The target was 50S ribosomal protein L18e, a component of the large ribosomal subunit, from an archaeon of the DPANN group.

Target sequence: MNEISKTTLKKRSKNKTAPELVETISLALKNPAWLSVTKILSGPTRSFSAINLDNIDSKTKAGDTVLIPGKVLSKGELTKKLRIVALSFSEKVKEKVKESKSELVTILEEIKKNPKFEGIKLITNTK

Starting minibinder, 63 residues: QSREEFIEELDEIIEYLEDMAEEYGEEDDRLYNALMSIINYLGSILIKEVIKLVLEMEEEENQ

The site combined a hydrophobic patch around target L21, V22 and I25, exposed backbone near A50, and a polar, lysine-rich region including K71, S74, K75 and K92. The binder lay against it with two helices. Every structure and outcome here was computed, so any effect on binding is a prediction, not a measurement. A script made each candidate from the best design so far, called the baseline. All substitutions were in the binder.

## Candidate 1

Y32N, S44G and V50A together scored above the starting design and became the baseline. Binder N32 hydrogen-bonded to target N52, where tyrosine had only packed. G44 gave up a bond to the target T45 backbone, and binder A50 kept target L21 while releasing V22 and I25. The first helix also gained contacts with target A18. Smaller side chains may have let the binder settle differently, but no single substitution could be credited.

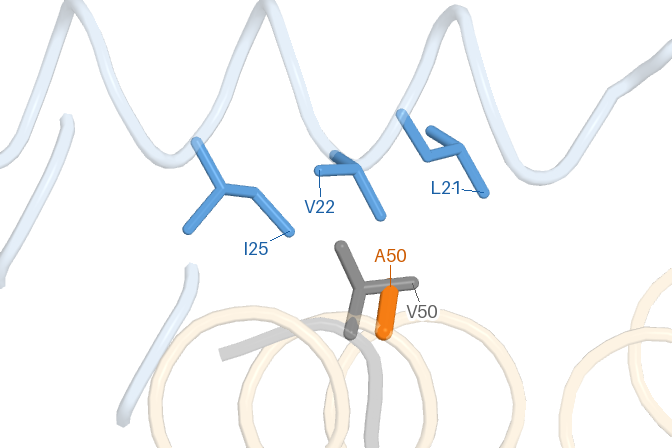
V50A beside target L21, V22 and I25, with the old side chain gray, the new one orange and target residues blue. Dashes in these pictures mark polar contacts in a single prediction; the discussion ignores those that don't recur across predictions.

## Candidate 2

With V54D and E58L, the design scored about level with the baseline, which stayed in place. Aspartate kept valine's contact with target V22 and exchanged I25 for S26, while position 58 had no lasting partner either way. This end of the helix was probably exposed enough to tolerate a charge.

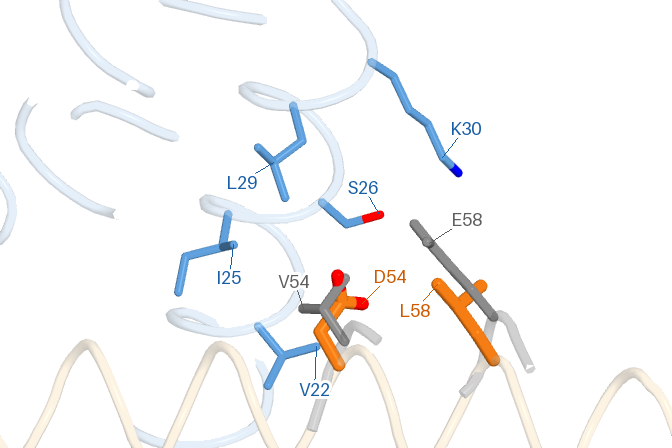
V54D and E58L near target V22, I25, S26, L29 and K30.

## Candidate 3

K48F and E58Y left the score essentially unchanged and were not kept. Phenylalanine lost the lysine's hydrogen bond to the target G43 backbone, and tyrosine only grazed target S26, L29 and K30. Neither ring found a real packing site, and the lost bond appeared dispensable here.

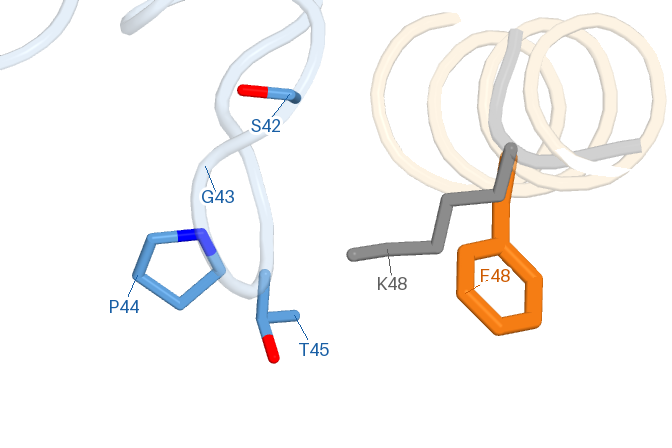
K48F beside target S42, G43, P44 and T45.

## Candidate 4

The combination of D11H, E18Q and N40Q scored below the baseline. Binder D11 and E18 had both formed salt bridges with target K71. These disappeared, although Q18 still hydrogen-bonded to that lysine. Binder Q40 also lost the asparagine's bond to the target A50 backbone. Removing the negative charges around K71 was a plausible cause, since a neutral amide replaces a carboxylate's hydrogen bonding but not its charge.

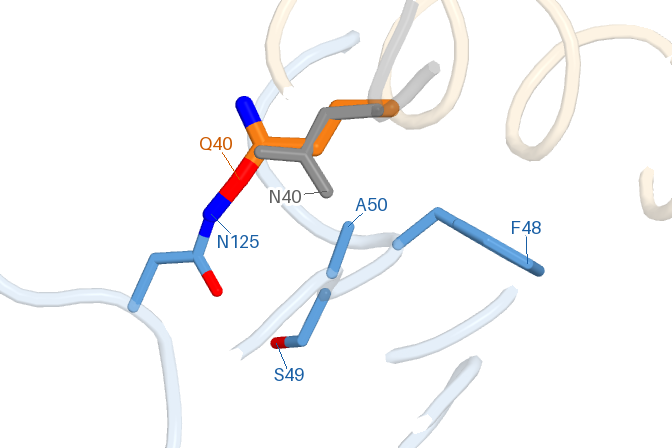
N40Q with target F48, S49, A50 and N125.

## Candidate 5

D19K, E22A and E26D scored far below the baseline. Binder E22 had hydrogen-bonded to target S90 and to the side chain and backbone of S74, whereas alanine merely rested against K92. Binder D26 lost a backbone hydrogen bond to target K75, and position 19 stayed out of contact. Dismantling the serine network was the likeliest cost, as a methyl group cannot accept hydrogen bonds.

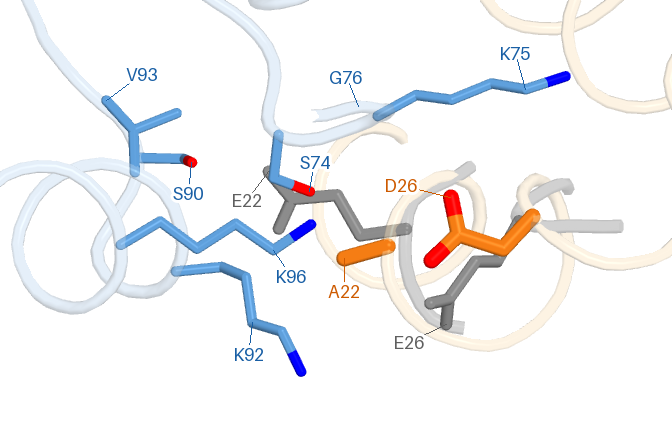
E22A and E26D among target S74, K75, G76, S90, K92 and K96.

## Candidate 6

A candidate carrying I7V, I14V and Y16M came in below the baseline. Valine is one carbon smaller than isoleucine, and the shortened residues fell away from their partners: position 7 left target A18, and position 14 hardly reached target K71. Neither residue at 16 held a contact, so thinner packing along the first helix seemed the better explanation.

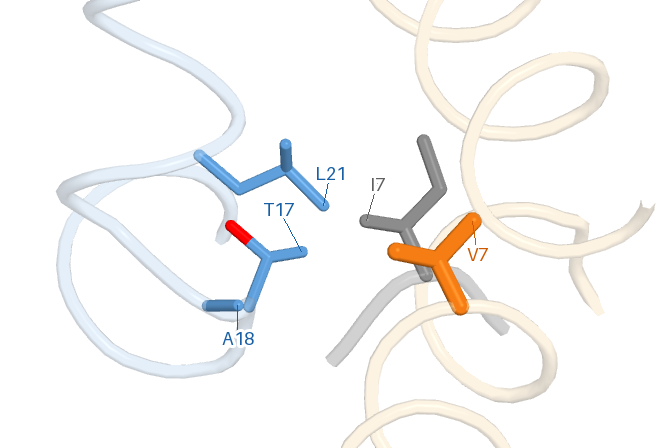
I7V near target T17, A18 and L21.

## Candidate 7

E26Y, N32R and G43W dropped the score far below the baseline. Arginine lost the hydrogen bond to target N52 and brought a positive charge close to target K75. Tryptophan pressed against target K71 and L87 where glycine had only brushed F48, while binder Y26 kept its backbone bond to K75. Charge repulsion and crowding could both have contributed.

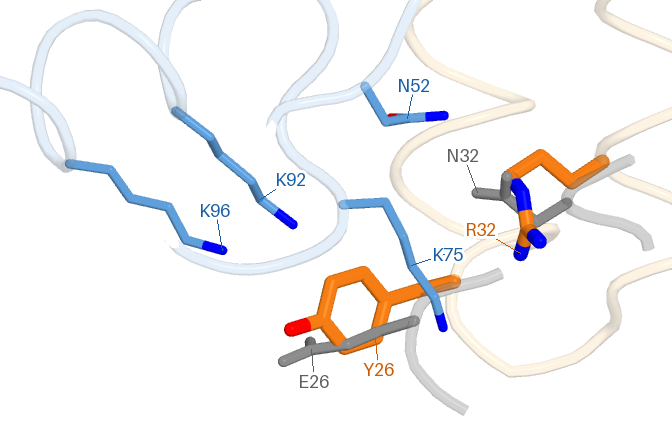
E26Y and N32R with target N52, K75, K92 and K96.

## Candidate 8

After E15K, I39E and I45E, the design scored far below the baseline. It could not be placed reliably on the target, so its new contacts were unknown. Previously, binder I39 had packed against target A50, I45 had skimmed target T45, and E15 had lain near target R12 and K71. Charging hydrophobic positions and putting lysine near basic residues were both plausible liabilities.

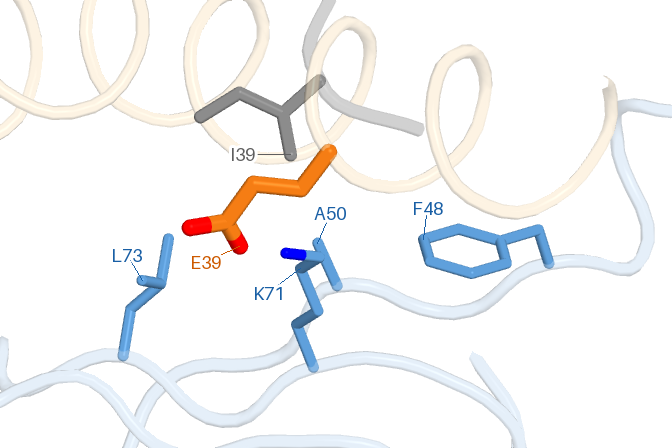
I39E, laid onto the earlier design's pose, beside target F48, A50, K71 and L73.

## Candidate 9

E4A with Y41W scored on a par with the baseline and was not carried forward. Alanine retained only a faint touch on target A18, and tryptophan lost the tyrosine's packing against target T45. Both contacts therefore looked peripheral.

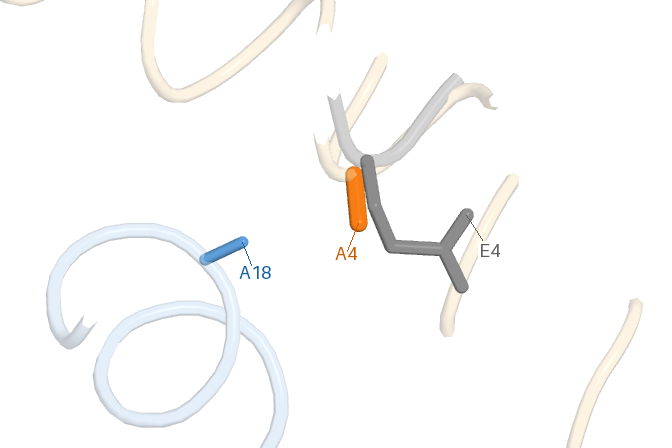
E4A next to target A18.

## Candidate 10

E27R, N40F and E58L together scored below the baseline. Binder N40 had hydrogen-bonded to target N125 and the A50 backbone. Phenylalanine instead lay against target R46, S47, F48 and N125, while positions 27 and 58 made marginal contact at most. The added packing may not have repaid the loss of a polar partner for the target's backbone.

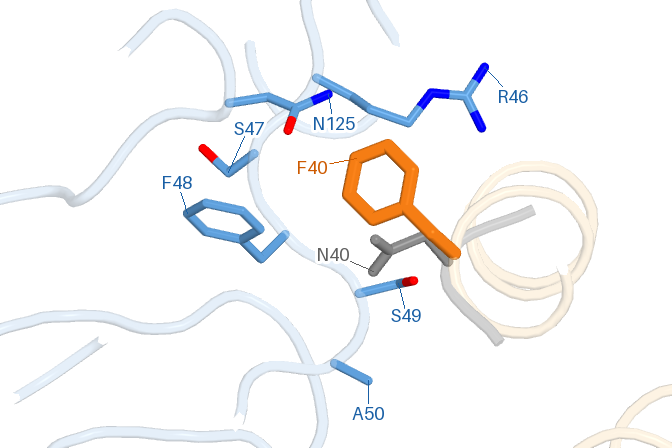
N40F among target R46, S47, F48, S49, A50 and N125.

## Candidate 11

Pairing E12F with N32T put the score below the baseline. Phenylalanine found new packing against target T7 and K11, but threonine held neither of the asparagine's partners, target N52 and K75. Binder E26 also lost its backbone bond to K75. Threonine is short and branches near the backbone, so it may have lacked the reach needed here.

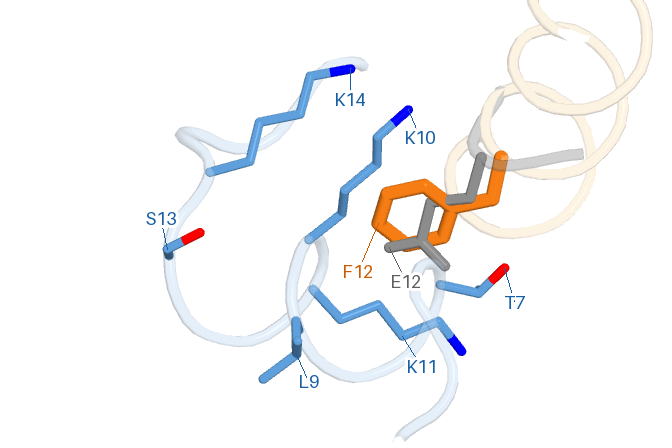
E12F near target T7, K10, K11, S13 and K14.

## Candidate 12

E4D and M36Q scored below the baseline. Methionine had spread across target A50, I51, N52 and L73. Glutamine kept only A50 and L73, although it added a hydrogen bond to the A50 backbone. Binder D4 lost target A18, and the salt bridge from binder D11 to target K71 also went. Since position 4 had tolerated alanine, the reduced hydrophobic coverage at 36 was the stronger suspect.

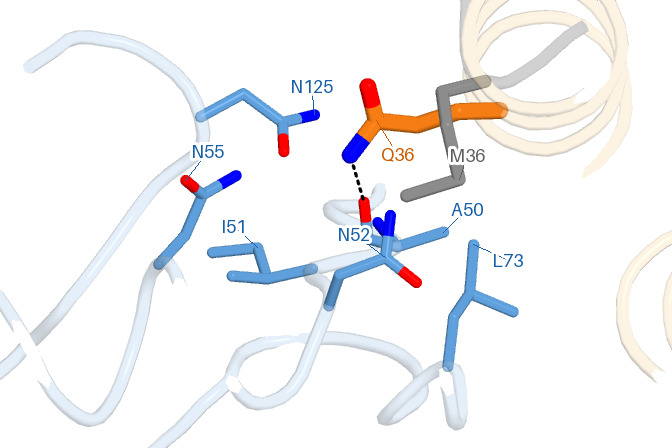
M36Q with target A50, I51, N52, N55, L73 and N125.

## Candidate 13

With E22Q, I45H and I47V, the score fell far below the baseline. No dependable binding arrangement emerged, leaving only the old contacts as clues. Binder I47 had nestled among target L21, L41, F48 and L87, E22 had bonded to target S74 and S90, and I45 had been at the fringe. An underfilled hydrophobic patch or a neutralized carboxylate could have been responsible, though position 45 had also changed in candidate 8.

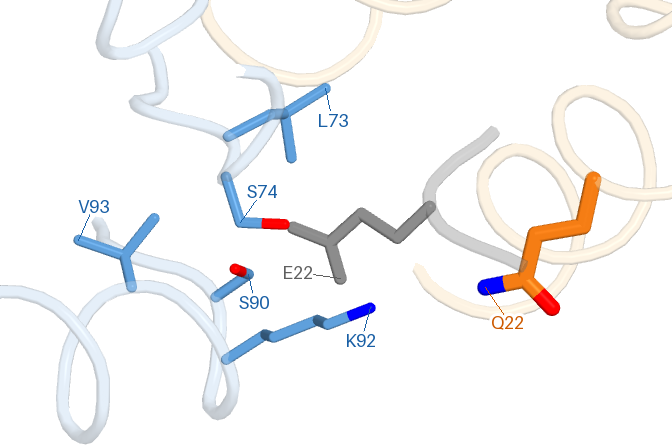
E22Q, superimposed on the earlier design's pose, near target L73, S74, S90, K92 and V93.

## Candidate 14

N32H plus G43D scored far below the baseline. Histidine preserved the hydrogen bond to target N52, and aspartate even gained a salt bridge with target K71, so the direct contacts did not explain the drop. Elsewhere, binder I14 lost its packing against K71. As in candidate 7, a side chain at 43 may have crowded the interface, but both candidates also altered position 32.

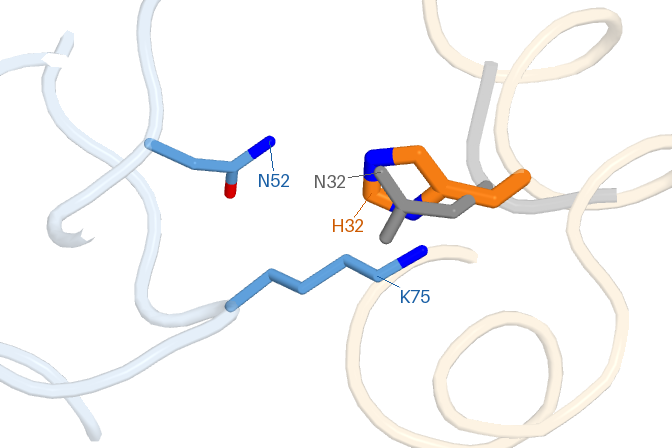
N32H beside target N52 and K75.

## Candidate 15

E22D and N40Q scored above the baseline, and both were carried forward. Aspartate kept the hydrogen bonds to target S74 and S90, and its backbone gained one to target K92. Glutamine left target A50 and N125 to bond with the backbone of R46 and F48. Each substitution preserved its functional group while changing its reach, which perhaps improved the fit. The result also suggested that N40Q had not been the main problem in candidate 4.

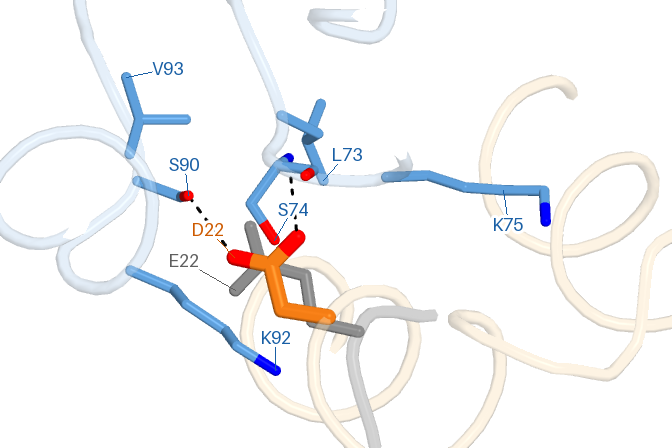
E22D among target L73, S74, K75, S90, K92 and V93.

## Candidate 16

The substitutions E9M and K48I scored below the new baseline. Isoleucine lost the lysine's bonds to the backbone of target S42 and G43, along with its packing against T45. Position 9 remained out of contact, and binder D11 lost its salt bridge to target K71. Because K48F had been tolerated earlier, either the lysine mattered more in this baseline or the cost arose elsewhere.

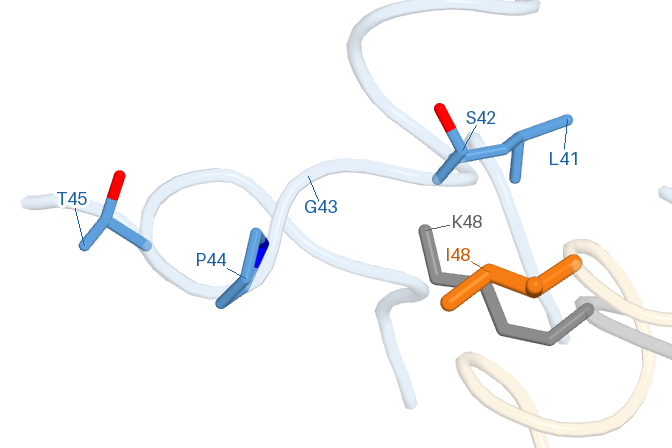
K48I near target L41, S42, G43, P44 and T45.

## Candidate 17

E8D and D22E gave a score below the baseline. Binder D8 kept its bonds to the backbone of target T17 and A18 but stopped packing against K16 and T17. Binder E22 retained the serine network without the backbone bond to target K92. This was consistent with a preference for aspartate at 22, though shortening residue 8 could equally have mattered.

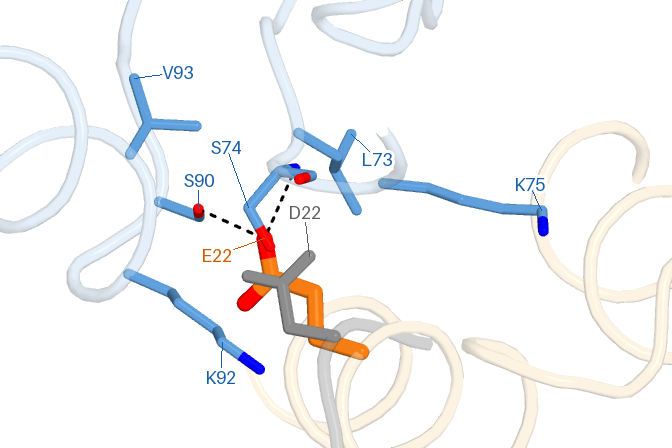
D22E with target L73, S74, K75, S90, K92 and V93.

## The resulting design

Candidate 15 was the overall best, carrying E22D, Y32N, N40Q, S44G and V50A. It scored far above the starting design, and its interface was predicted with confidence.

Final sequence: QSREEFIEELDEIIEYLEDMADEYGEEDDRLNNALMSIIQYLGGILIKEAIKLVLEMEEEENQ

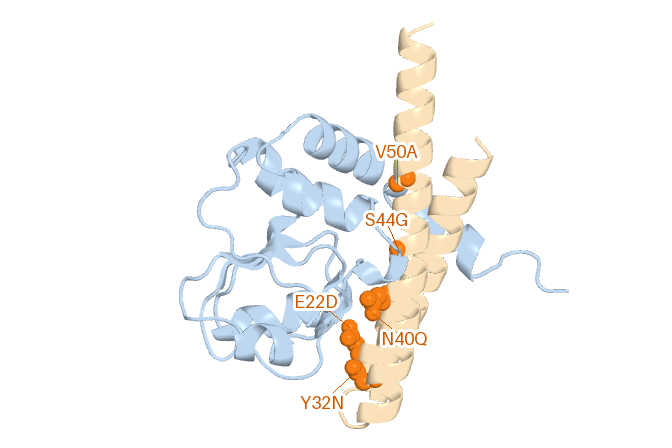
The whole final complex, with the target pale blue, the binder pale orange and side chains that differ from the start as orange spheres.

Because substitutions always came in groups, the preferences at single positions remained inferences. The predictions favored an acidic first helix, with binder D11 and E18 paired with target K71 and a carboxylate at 22, aspartate in the best design, facing target S74 and S90. On the second helix they favored amides: asparagine at 32 for target N52, and glutamine or asparagine at 40 for the target's exposed backbone. Hydrophobic support came from binder I7, I14, I39 and especially the broadly packed M36 and I47.

The predictions disfavored candidates that neutralized those acids, shortened those hydrophobic residues or made them polar, replaced binder G43 or I45, or put positive charge beside target K75. Added aromatic bulk never accompanied a gain. The best predicted binding came with small residues at binder positions 43, 44 and 50, and polar side chains whose length suited their partners.